# Reading a nanobody interface on a VapC toxin

The starting design was a nanobody modelled against a largely helical patch of a VapC family toxin from a bacterial type II toxin-antitoxin system. All structures and binding outcomes here were computed, not measured. Numbering is sequential along each chain, not an antibody scheme.

Target: MKYLVDTNVCIFLMKNTYPAMTRRFLSMDPSDFYISSVTLYELEYGAEKSKWGERNRNNLMLFLSPFSIIPFDSNDAYYAGKIRNYLEEKGTLIGPYDIQIAAQGLARNMVVLTHNVDEFKRVPDLKTEDWVA

Starting nanobody: QVQLVESGGGLVQAGGSLRLSCAASGFTSSIFLMAWYRQAPGKEREWVAAIVVRTGSTRYADSVKGRFTISRDNAKNTVYLQMNSLKPEDTAVYYCNVEVLREGMEFDEYWGQGTQVTVSA

Modelled complex:
């Protein structure tokens, strides 16, 4: 099973906010977990906004190193266009970064690991799990 | 109270080995990362090695790769630095560093008092 970890869950793991979720994550093979380049962008923005130095950024990269970071490529963009138009026509648009993560989840047949299930489940056929439960 | 206690420093001949340890206690928030830094006389403090507590991922400065190994005892909240093939240029005070990531992307860092490592030619 391949899991695409969203930005909030990534932060929860970094902080150990939910110890049960962290234990479940650590019991599994790290090769099953993926991080979107969109999530990496959001974390880099957070680091910049919090005025992190080179050391703190290097430590972030070390935390992320067991994950495979997947780029947002042209096939992901194809799925994102379809998702955005569908959600706009339904009047249920979600955030633009969530659309991109959802598109990667669909294009790559991954389960999106998120605590924001209500947003992601608006995307047809997207598999989601919430380990905070 | 938060405490970081280093031990294991000393005098060793070039080519020898030492094992440093740092015991962390008194933390109320989960530790994100533990690291070793060193400072030679008249130089800036420099990073040596780090380990992410949650994942066990490690990283090393180029100057120590292949010679030093950072590890952690899950049961004791203690980090170690195994230093092999020591060189006179490794002579420094070695400091333990802990990072705790708080709300948002804010963090605190904590430093130990340091332990002297001297490598004689």
């Amino acid at each position: 099973m391949k899991y695409l970890v969203d930005t909030n869950v990534c932060i929860f793991l970094m902080k150990n906010t939910y110890p049960a979720m962290t234990r479940r994550f650590l019991s599994m093979d790290p090769s099953d977990f993926y991080i979107s380049s969109v999530t990496l962008y959001e974390l880099e923005y957070g680091a910049e906004k919090s005025k992190w130095g080179e050391r703190n950024r290097n430590n972030l990269m070390l935390f992320l190193s067991p994950f495979s970071i997947i780029p947002f490529d042209s096939n992901d963009a194809y799925y994102a266009g379809k998702i955005r138009n569908y959600l706009e026509e339904k009047g249920t648009l979600i955030g633009p970064y969530d659309i991109q993560i959802a598109a990667q989840g669909l294009a790559r047949n991954m389960v999106v690991l998120t605590h924001n299930v209500d947003e992601f489940k608006r995307v047809p056929d997207l598999k989601t799990e919430d380990w905070v439960a | 109270q938060v405490q970081l206690v280093e031990s294991g420093g000393g005098l060793v001949q070039a080519g020898g080995s030492l094992r440093l340890s740092c015991a962390a206690s008194g933390f109320t928030s989960s530790i994100f990362l533990m690291a070793w830094y060193r400072q030679a006389p008249g130089k800036e403090r420099e990073w040596v090695a780090a380990i992410v507590v949650r994942t066990g991922s490690t990283r090393y400065a180029d100057s120590v790769k292949g010679r030093f190994t950072i590890s952690r005892d899950n049961a004791k909240n203690t980090v170690y630095l195994q230093m092999n093939s020591l060189k006179p240029e490794d002579t420094a005070v070695y400091y333990c560093n802990v990072e705790v990531l708080r709300e948002g992307m804010e963090f605190d860092e904590y430093w130990g008092q340091g332990t002297q490592v001297t490598v004689s030619a």

In CDR1, Phe32 lay against target Met14, Asn59 and Phe63. CDR2 covered target Leu62, Phe63 and Pro66, while CDR3 combined hydrophobic packing with salt bridges to target Lys15 and Arg55. Each variant was compared with its parent, the best design up to that point. Substituted positions always belong to the nanobody.

## 1. Glu99→Asp/Glu103→Arg/Glu109→Pro

Glu99 and Glu109 formed salt bridges with target Arg55, and Glu103 with target Lys15. Here's what these substitutions did to the binder: they sharply lowered its predicted affinity. No reliable pose emerged. Shortening, reversing and removing the acidic side chains together probably disrupted the charge pairing.

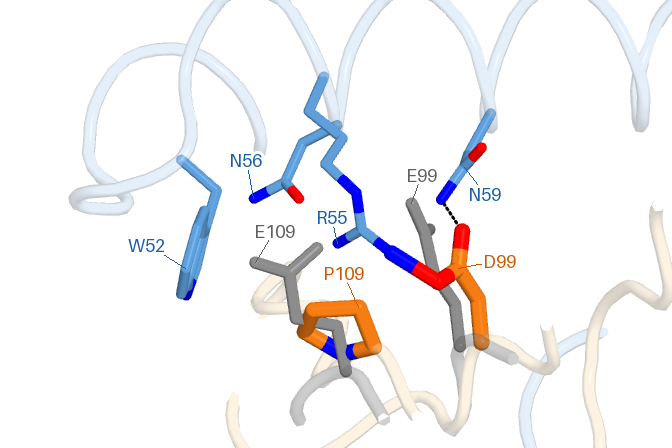
Glu99→Asp and Glu109→Pro near target Trp52, Arg55, Asn56 and Asn59, with old side chains gray, new ones orange and target residues blue. Each close-up shows one of several predicted models, with close polar atoms joined by dashes; the description keeps to bonds found in a majority of the models.

## 2. Ser30→Asn

Ser30 packed against target Asn16 and hydrogen-bonded to it. By the model's reckoning, this variant was a weaker binder than the parent. Its placement was uncertain, so I can only suggest that the larger amide fitted poorly.

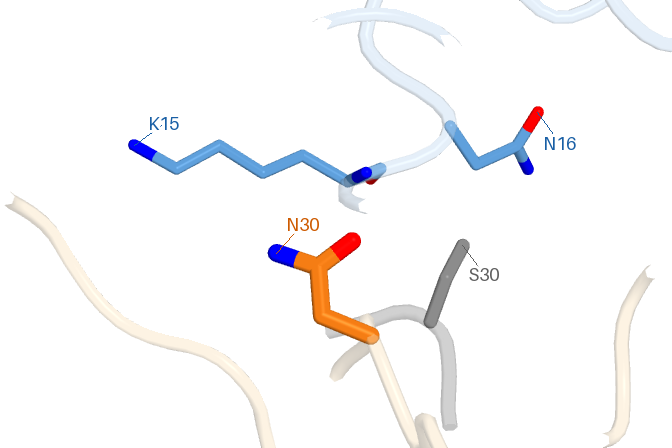
Ser30→Asn near target Lys15 and Asn16.

## 3. Ser30→Arg/Leu33→Asp/Thr55→Asn

Ser30 contacted target Asn16, Leu33 grazed target Asn59 and Leu62, and Thr55 rested on target Phe63 and Pro66. Predicted target engagement was greatly reduced, and the complex could not be modelled convincingly. Extra polarity beside hydrophobic residues may have contributed, as may bulk at position 30.

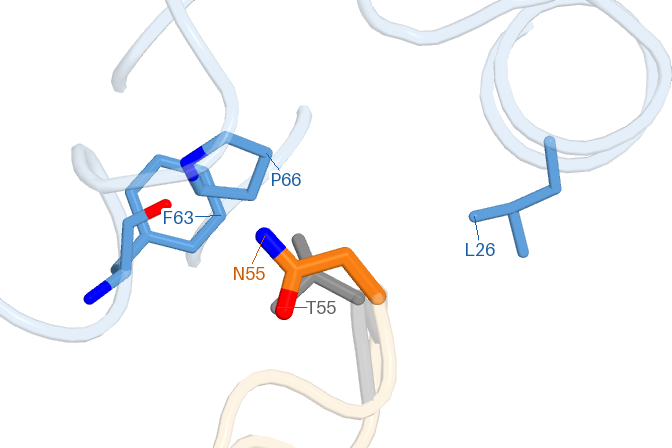
Thr55→Asn laid onto the parent's pose, near target Leu26, Phe63 and Pro66.

## 4. Ser57→Thr/Gly104→Phe/Met105→Leu

Ser57 touched target Leu62 and Ser65, Gly104 had no stable partner, and Met105 covered target Gly46 and Ala47. In simulations, the variant was predicted to bind much less favorably than the parent and found no dependable pose. Replacing glycine can restrict a loop's shape, but that effect was not isolated.

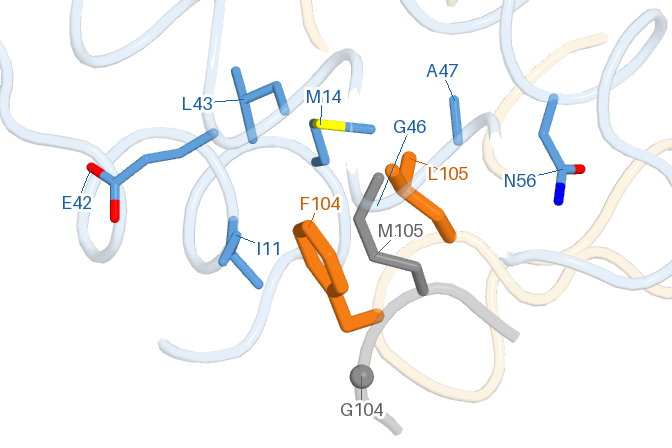
Met105→Leu and Gly104→Phe near target Ile11, Met14, Leu43, Gly46 and Ala47.

## 5. Arg54→Ser/Met105→Ile

Arg54 leaned on target Asn16, and Met105 on target Gly46 and Ala47. Versus the parent, this variant was predicted to be the stronger binder, and it became the new parent.

Ser54 hydrogen-bonded to the backbone of target Leu13. Ile105 kept the old packing and added target Asn56, including a backbone hydrogen bond. Thr55 reached target Phe25, although Ser30 lost its hydrogen bond. The small serine may have let CDR2 settle closer, but either substitution could have driven the gain.

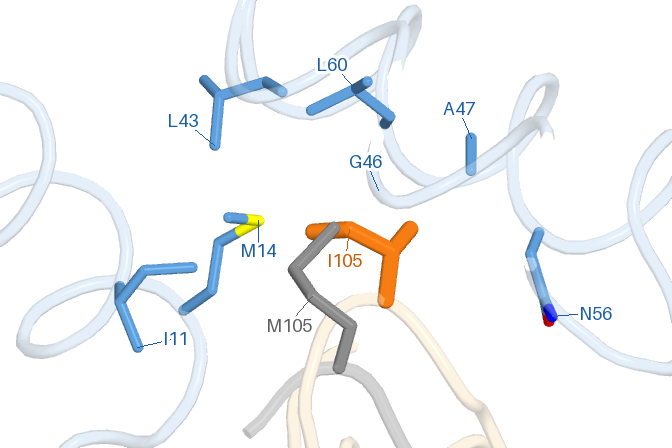
Met105→Ile near target Ile11, Leu43, Gly46, Ala47 and Asn56.

## 6. Phe107→Leu

Phe107 packed against target Asn56 and Asn59, and its backbone hydrogen-bonded to target Arg55 and Asn56. Predicted affinity increased following the substitution, which was carried forward.

Leu107 packed against target Trp52 and Asn56. Framework Tyr37 gained packing and a hydrogen bond with target Arg55, while Glu99 lost its salt bridge to that residue. The smaller hydrophobic side chain apparently allowed a better overall fit.

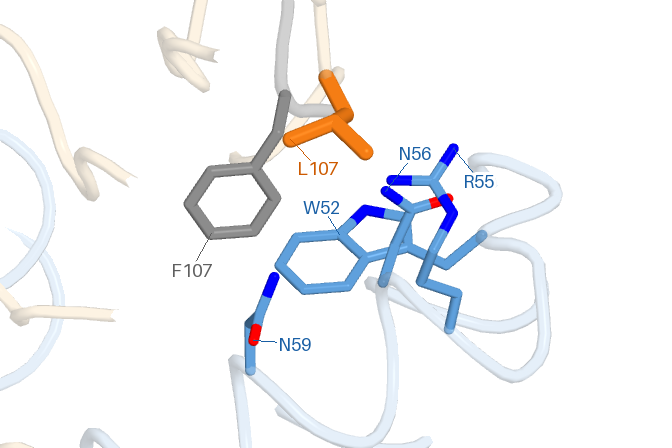
Phe107→Leu near target Trp52, Arg55, Asn56 and Asn59.

## 7. Glu99→His

Glu99 now hydrogen-bonded to target Asn56 and Asn59. Here's what histidine did: it lowered predicted affinity substantially. His99 only brushed those residues, and Tyr37 stopped packing on target Arg55. The ring probably could not reproduce glutamate's hydrogen-bonding geometry.

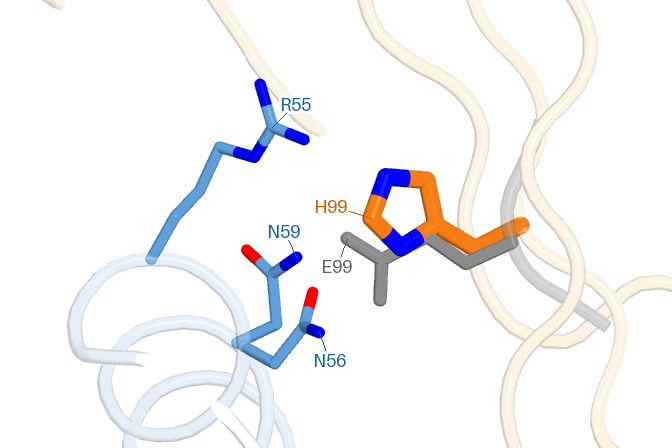
Glu99→His near target Arg55, Asn56 and Asn59.

## 8. Gly104→Asn

The Gly104 backbone hydrogen-bonded to target Lys15. By the model's reckoning, the variant bound more weakly than the parent. The Asn104 backbone bonded to target Ser50 instead. Glu103 gained a salt bridge with target Lys15, but Arg102 lost its backbone bond there. Glycine may permit a turn that suits this loop.

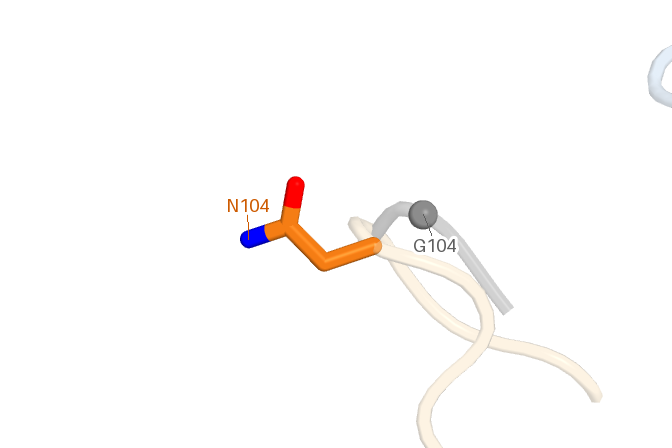
Close-up of Gly104→Asn, with no target residue near enough to draw.

## 9. Thr55→Leu/Leu101→Arg/Ile105→Lys

Thr55 touched target Phe25, Phe63 and Pro66. Leu101 packed on target Met14, Lys15 and Trp52, and Ile105 on target Ile11, Gly46, Ala47 and Trp52. Modelled engagement fell far below the parent's, with no trustworthy pose. Placing positive charges on a mostly nonpolar surface near target Lys15 was a plausible cause, so this says little about Leu55 itself.

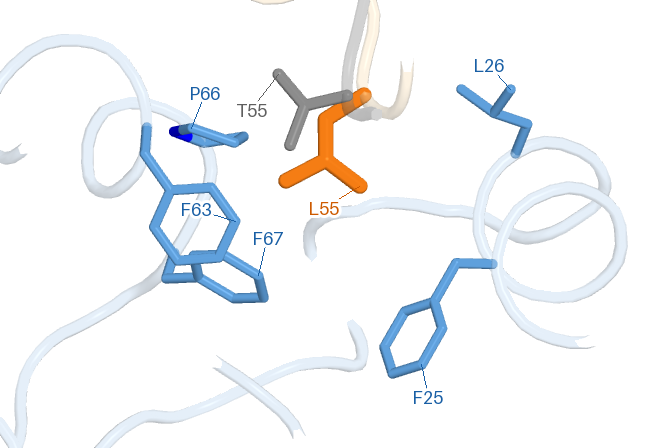
Thr55→Leu near target Phe25, Leu26, Phe63 and Pro66.

## 10. Phe32→Leu

Phe32 sat among target Met14, Trp52, Asn59 and Phe63. In simulations, the variant's computed binding was far less favorable, and it lacked a well-defined pose. Leucine is also hydrophobic, so the site probably needed the size and flat shape of the phenyl ring.

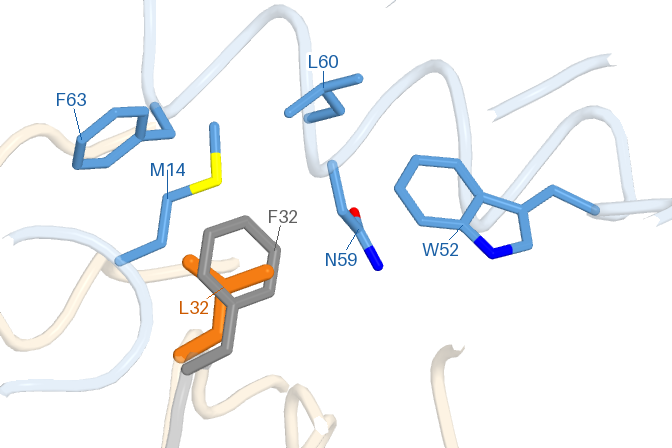
Phe32→Leu near target Met14, Trp52, Asn59 and Phe63.

## 11. Ser54→Pro/Glu99→Lys

Ser54 hydrogen-bonded to the target Leu13 backbone, and Glu99 to target Asn56 and Asn59. Versus the parent, the variant was predicted to be much the weaker binder, and its placement was unresolved. Proline removed a hydroxyl and constrained the backbone, while lysine put positive charge near target Arg55. Either could have been responsible.

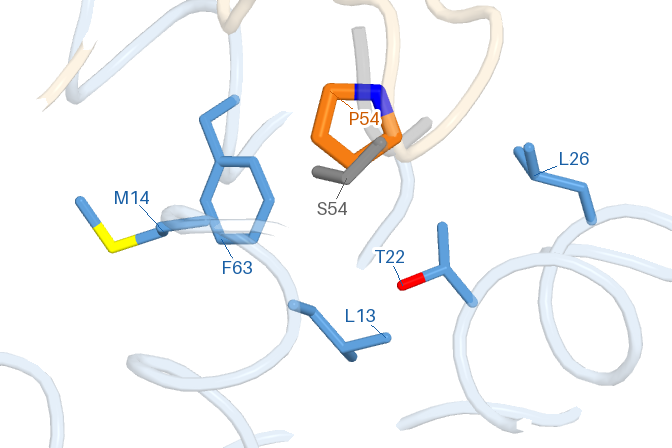
Ser54→Pro near target Leu13, Met14, Leu26 and Phe63.

## 12. Val53→Ser/Leu107→Thr

Val53 made only marginal contact with target Asn16, whereas Leu107 packed on target Trp52 and Asn56. Predicted affinity decreased steeply. Ser53 skimmed target Leu26, and Thr107 hydrogen-bonded to target Arg55 and Asn56. Glu99 regained its salt bridge, but Tyr37 lost hold of target Arg55. The new polar contacts seemingly failed to replace the lost packing.

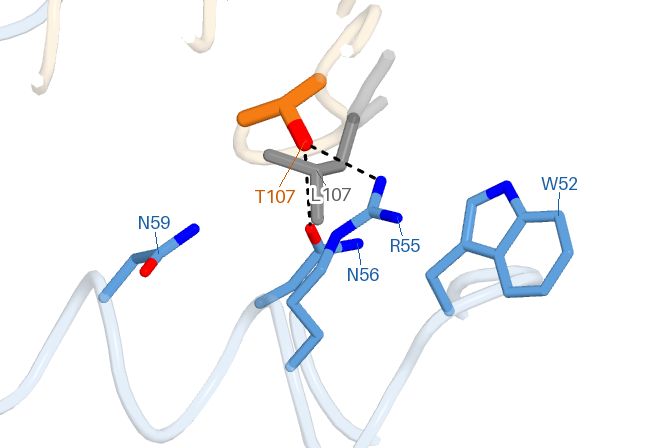
Leu107→Thr near target Trp52, Arg55, Asn56 and Asn59.

## 13. Leu33→His/Arg102→Trp/Ile105→Asp

Leu33 touched target Asn59, the Arg102 backbone bonded to target Lys15, and Ile105 nestled between target Ile11, Gly46, Ala47 and Trp52. Here's what the combination did: it cut predicted affinity drastically. No credible pose remained. Burying aspartate would be costly, though the other substitutions may also have hurt.

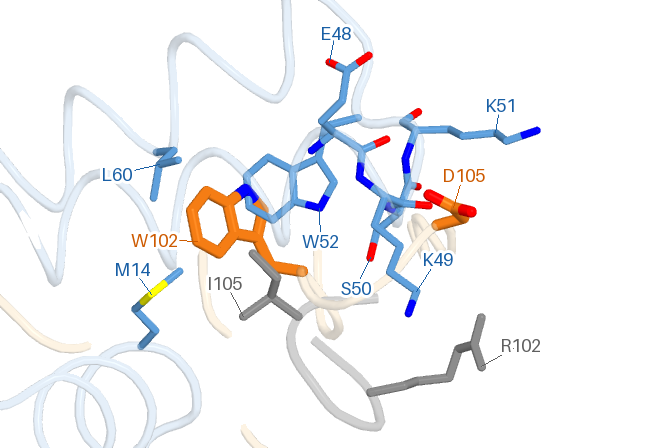
Ile105→Asp and Arg102→Trp laid onto the parent's pose, near target Met14, Ser50, Lys51 and Trp52.

## 14. Leu101→Trp/Ile105→Val/Leu107→His

All three original side chains packed around target Trp52. By the model's reckoning, the variant was a far weaker binder. Trp101 kept leucine's partners, but Val105 retained only target Gly46, and His107 left target Trp52 while hydrogen-bonding to target Asn56. Thinner coverage of the tryptophan was a likely contributor.

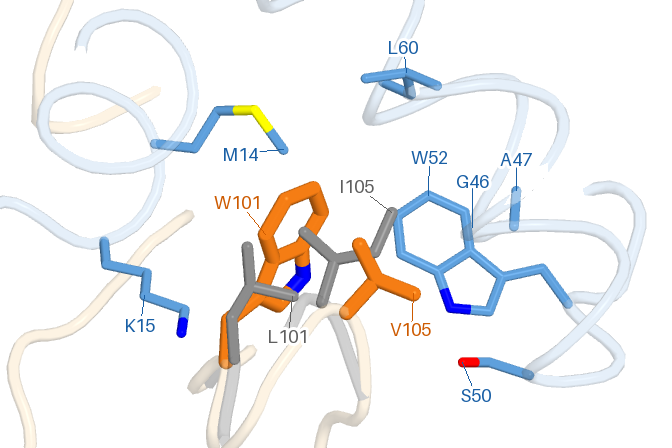
Ile105→Val and Leu101→Trp near target Met14, Lys15, Gly46 and Trp52.

## 15. Phe32→Tyr/Ala50→Arg/Ser57→Ala

Phe32 contacted target Met14, Trp52, Asn59 and Phe63. Ala50 lay just within reach of target Asn59 and Leu62, and Ser57 rested on that leucine. Predicted engagement was heavily reduced.

Tyr32 and Arg50 both hydrogen-bonded to target Asn59, and Ala57 added contact with target Pro66. However, positions 32 and 101 both lost target Trp52, and Glu99 lost its bond to target Asn56. The added bulk may have displaced these interactions.

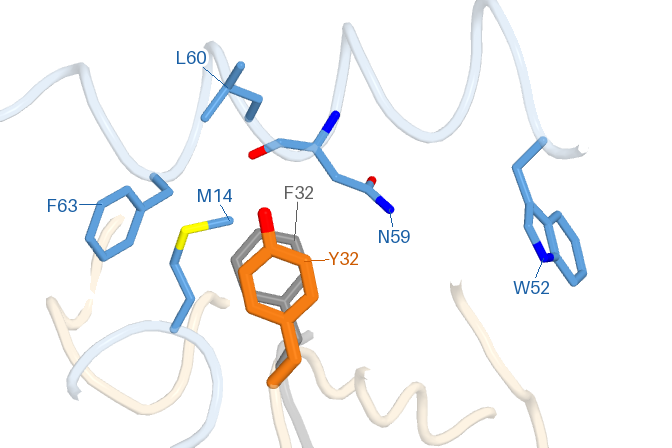
Phe32→Tyr near target Met14, Trp52, Asn59 and Phe63.

## 16. Val52→Ile

Val52 packed on target Leu62 and Phe63. In simulations, the variant was predicted to bind less favorably than the parent. Ile52 kept both partners, while Glu99 regained its salt bridge and Ile105 lost target Ile11. These contacts do not clearly explain the decline, though the extra carbon may have nudged the pose.

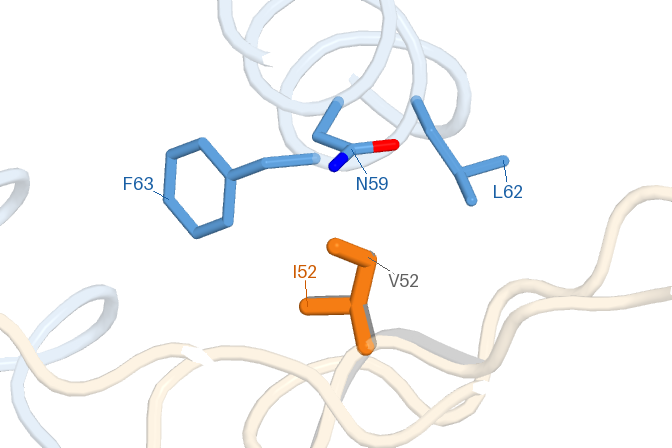
Val52→Ile near target Asn59, Leu62 and Phe63.

## 17. Glu99→Asp/Leu101→Phe

Glu99 bonded to target Asn56 and Asn59, and Leu101 packed on target Met14, Lys15 and Trp52. Versus the parent, this variant was expected to bind much more weakly. Asp99 formed a salt bridge with target Arg55 but no longer bonded to target Asn56. Phe101 lost target Trp52, and Tyr37 lost its packing. Matching charge and hydrophobicity apparently did not preserve the fit.

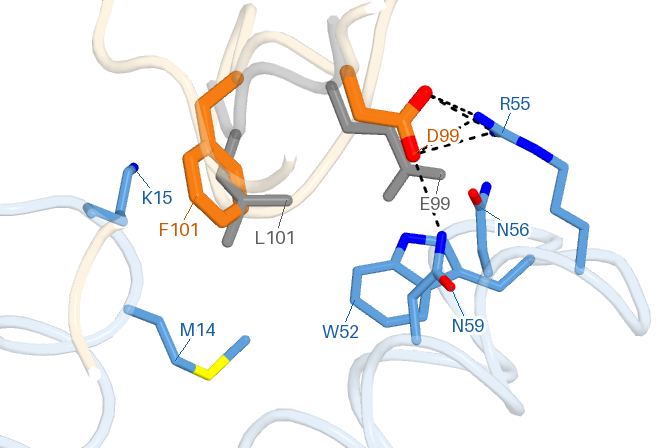
Glu99→Asp and Leu101→Phe near target Met14, Lys15, Trp52, Arg55, Asn56 and Asn59.

## 18. Leu33→Ile/Thr55→Ile/Ile105→Met

Leu33 touched target Asn59, Thr55 covered target Phe25, Phe63 and Pro66, and Ile105 contacted target Ile11, Gly46, Ala47 and Trp52. Predicted affinity increased relative to the parent, and all three substitutions were kept.

Ile33 retained its partner, and Ile55 added target Leu26. Met105 packed on target Met14, Leu43, Gly46 and Trp52, with backbone hydrogen bonds to target Ser50 and Trp52. Fuller hydrophobic packing probably helped, although no substitution can be credited alone.

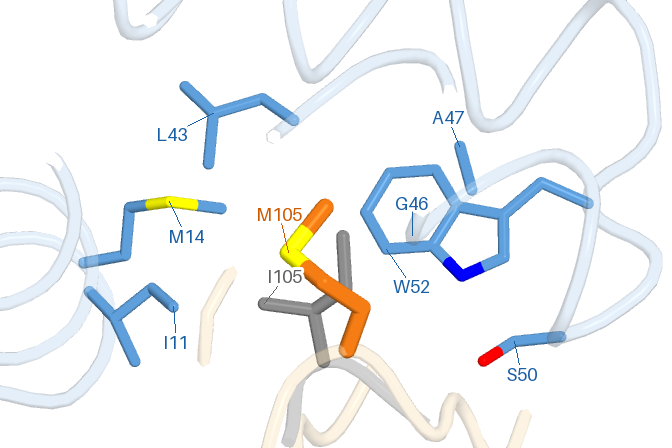
Ile105→Met near target Met14, Leu43, Gly46, Ser50 and Trp52.

## What the predictions favor against this target

Variant 18 was the best overall, with a confidently modelled interface and far better predicted binding than the start. Its net changes were Leu33→Ile/Arg54→Ser/Thr55→Ile/Phe107→Leu, since position 105 had returned to methionine.

Final nanobody: QVQLVESGGGLVQAGGSLRLSCAASGFTSSIFIMAWYRQAPGKEREWVAAIVVSIGSTRYADSVKGRFTISRDNAKNTVYLQMNSLKPEDTAVYYCNVEVLREGMELDEYWGQGTQVTVSA

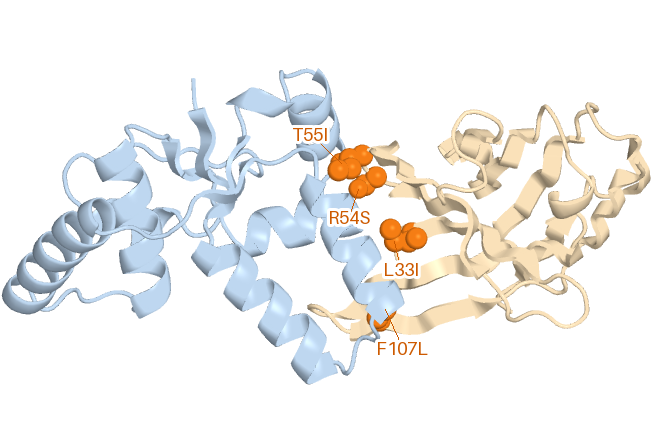
The final complex, with the target pale blue, the nanobody pale orange and side chains that differ from the start as orange spheres.

The predictions favored hydrophobic packing around target Met14 and Trp52, supplied by phenylalanine at binder position 32, leucine at 101 and 107, and methionine or isoleucine at 105. In CDR2, compact Val52 suited target Leu62 and Phe63, while Ile55 covered target Phe25, Leu26, Phe63 and Pro66.

The favored polar contacts ran from Glu99 to target Asn56 and Asn59, from Tyr37 and Glu109 to target Arg55, and from Ser54 to the target Leu13 backbone. Positions 30 and 104 did best staying small, as serine and glycine.

The predictions argued against shrinking Phe32, enlarging Val52 or replacing Glu99. Charged or polar residues at 101, 105 and 107 also looked unfavorable, though they were only tested in combinations. An added salt bridge was no assurance of progress, because several variants gained one and were still predicted to bind more weakly.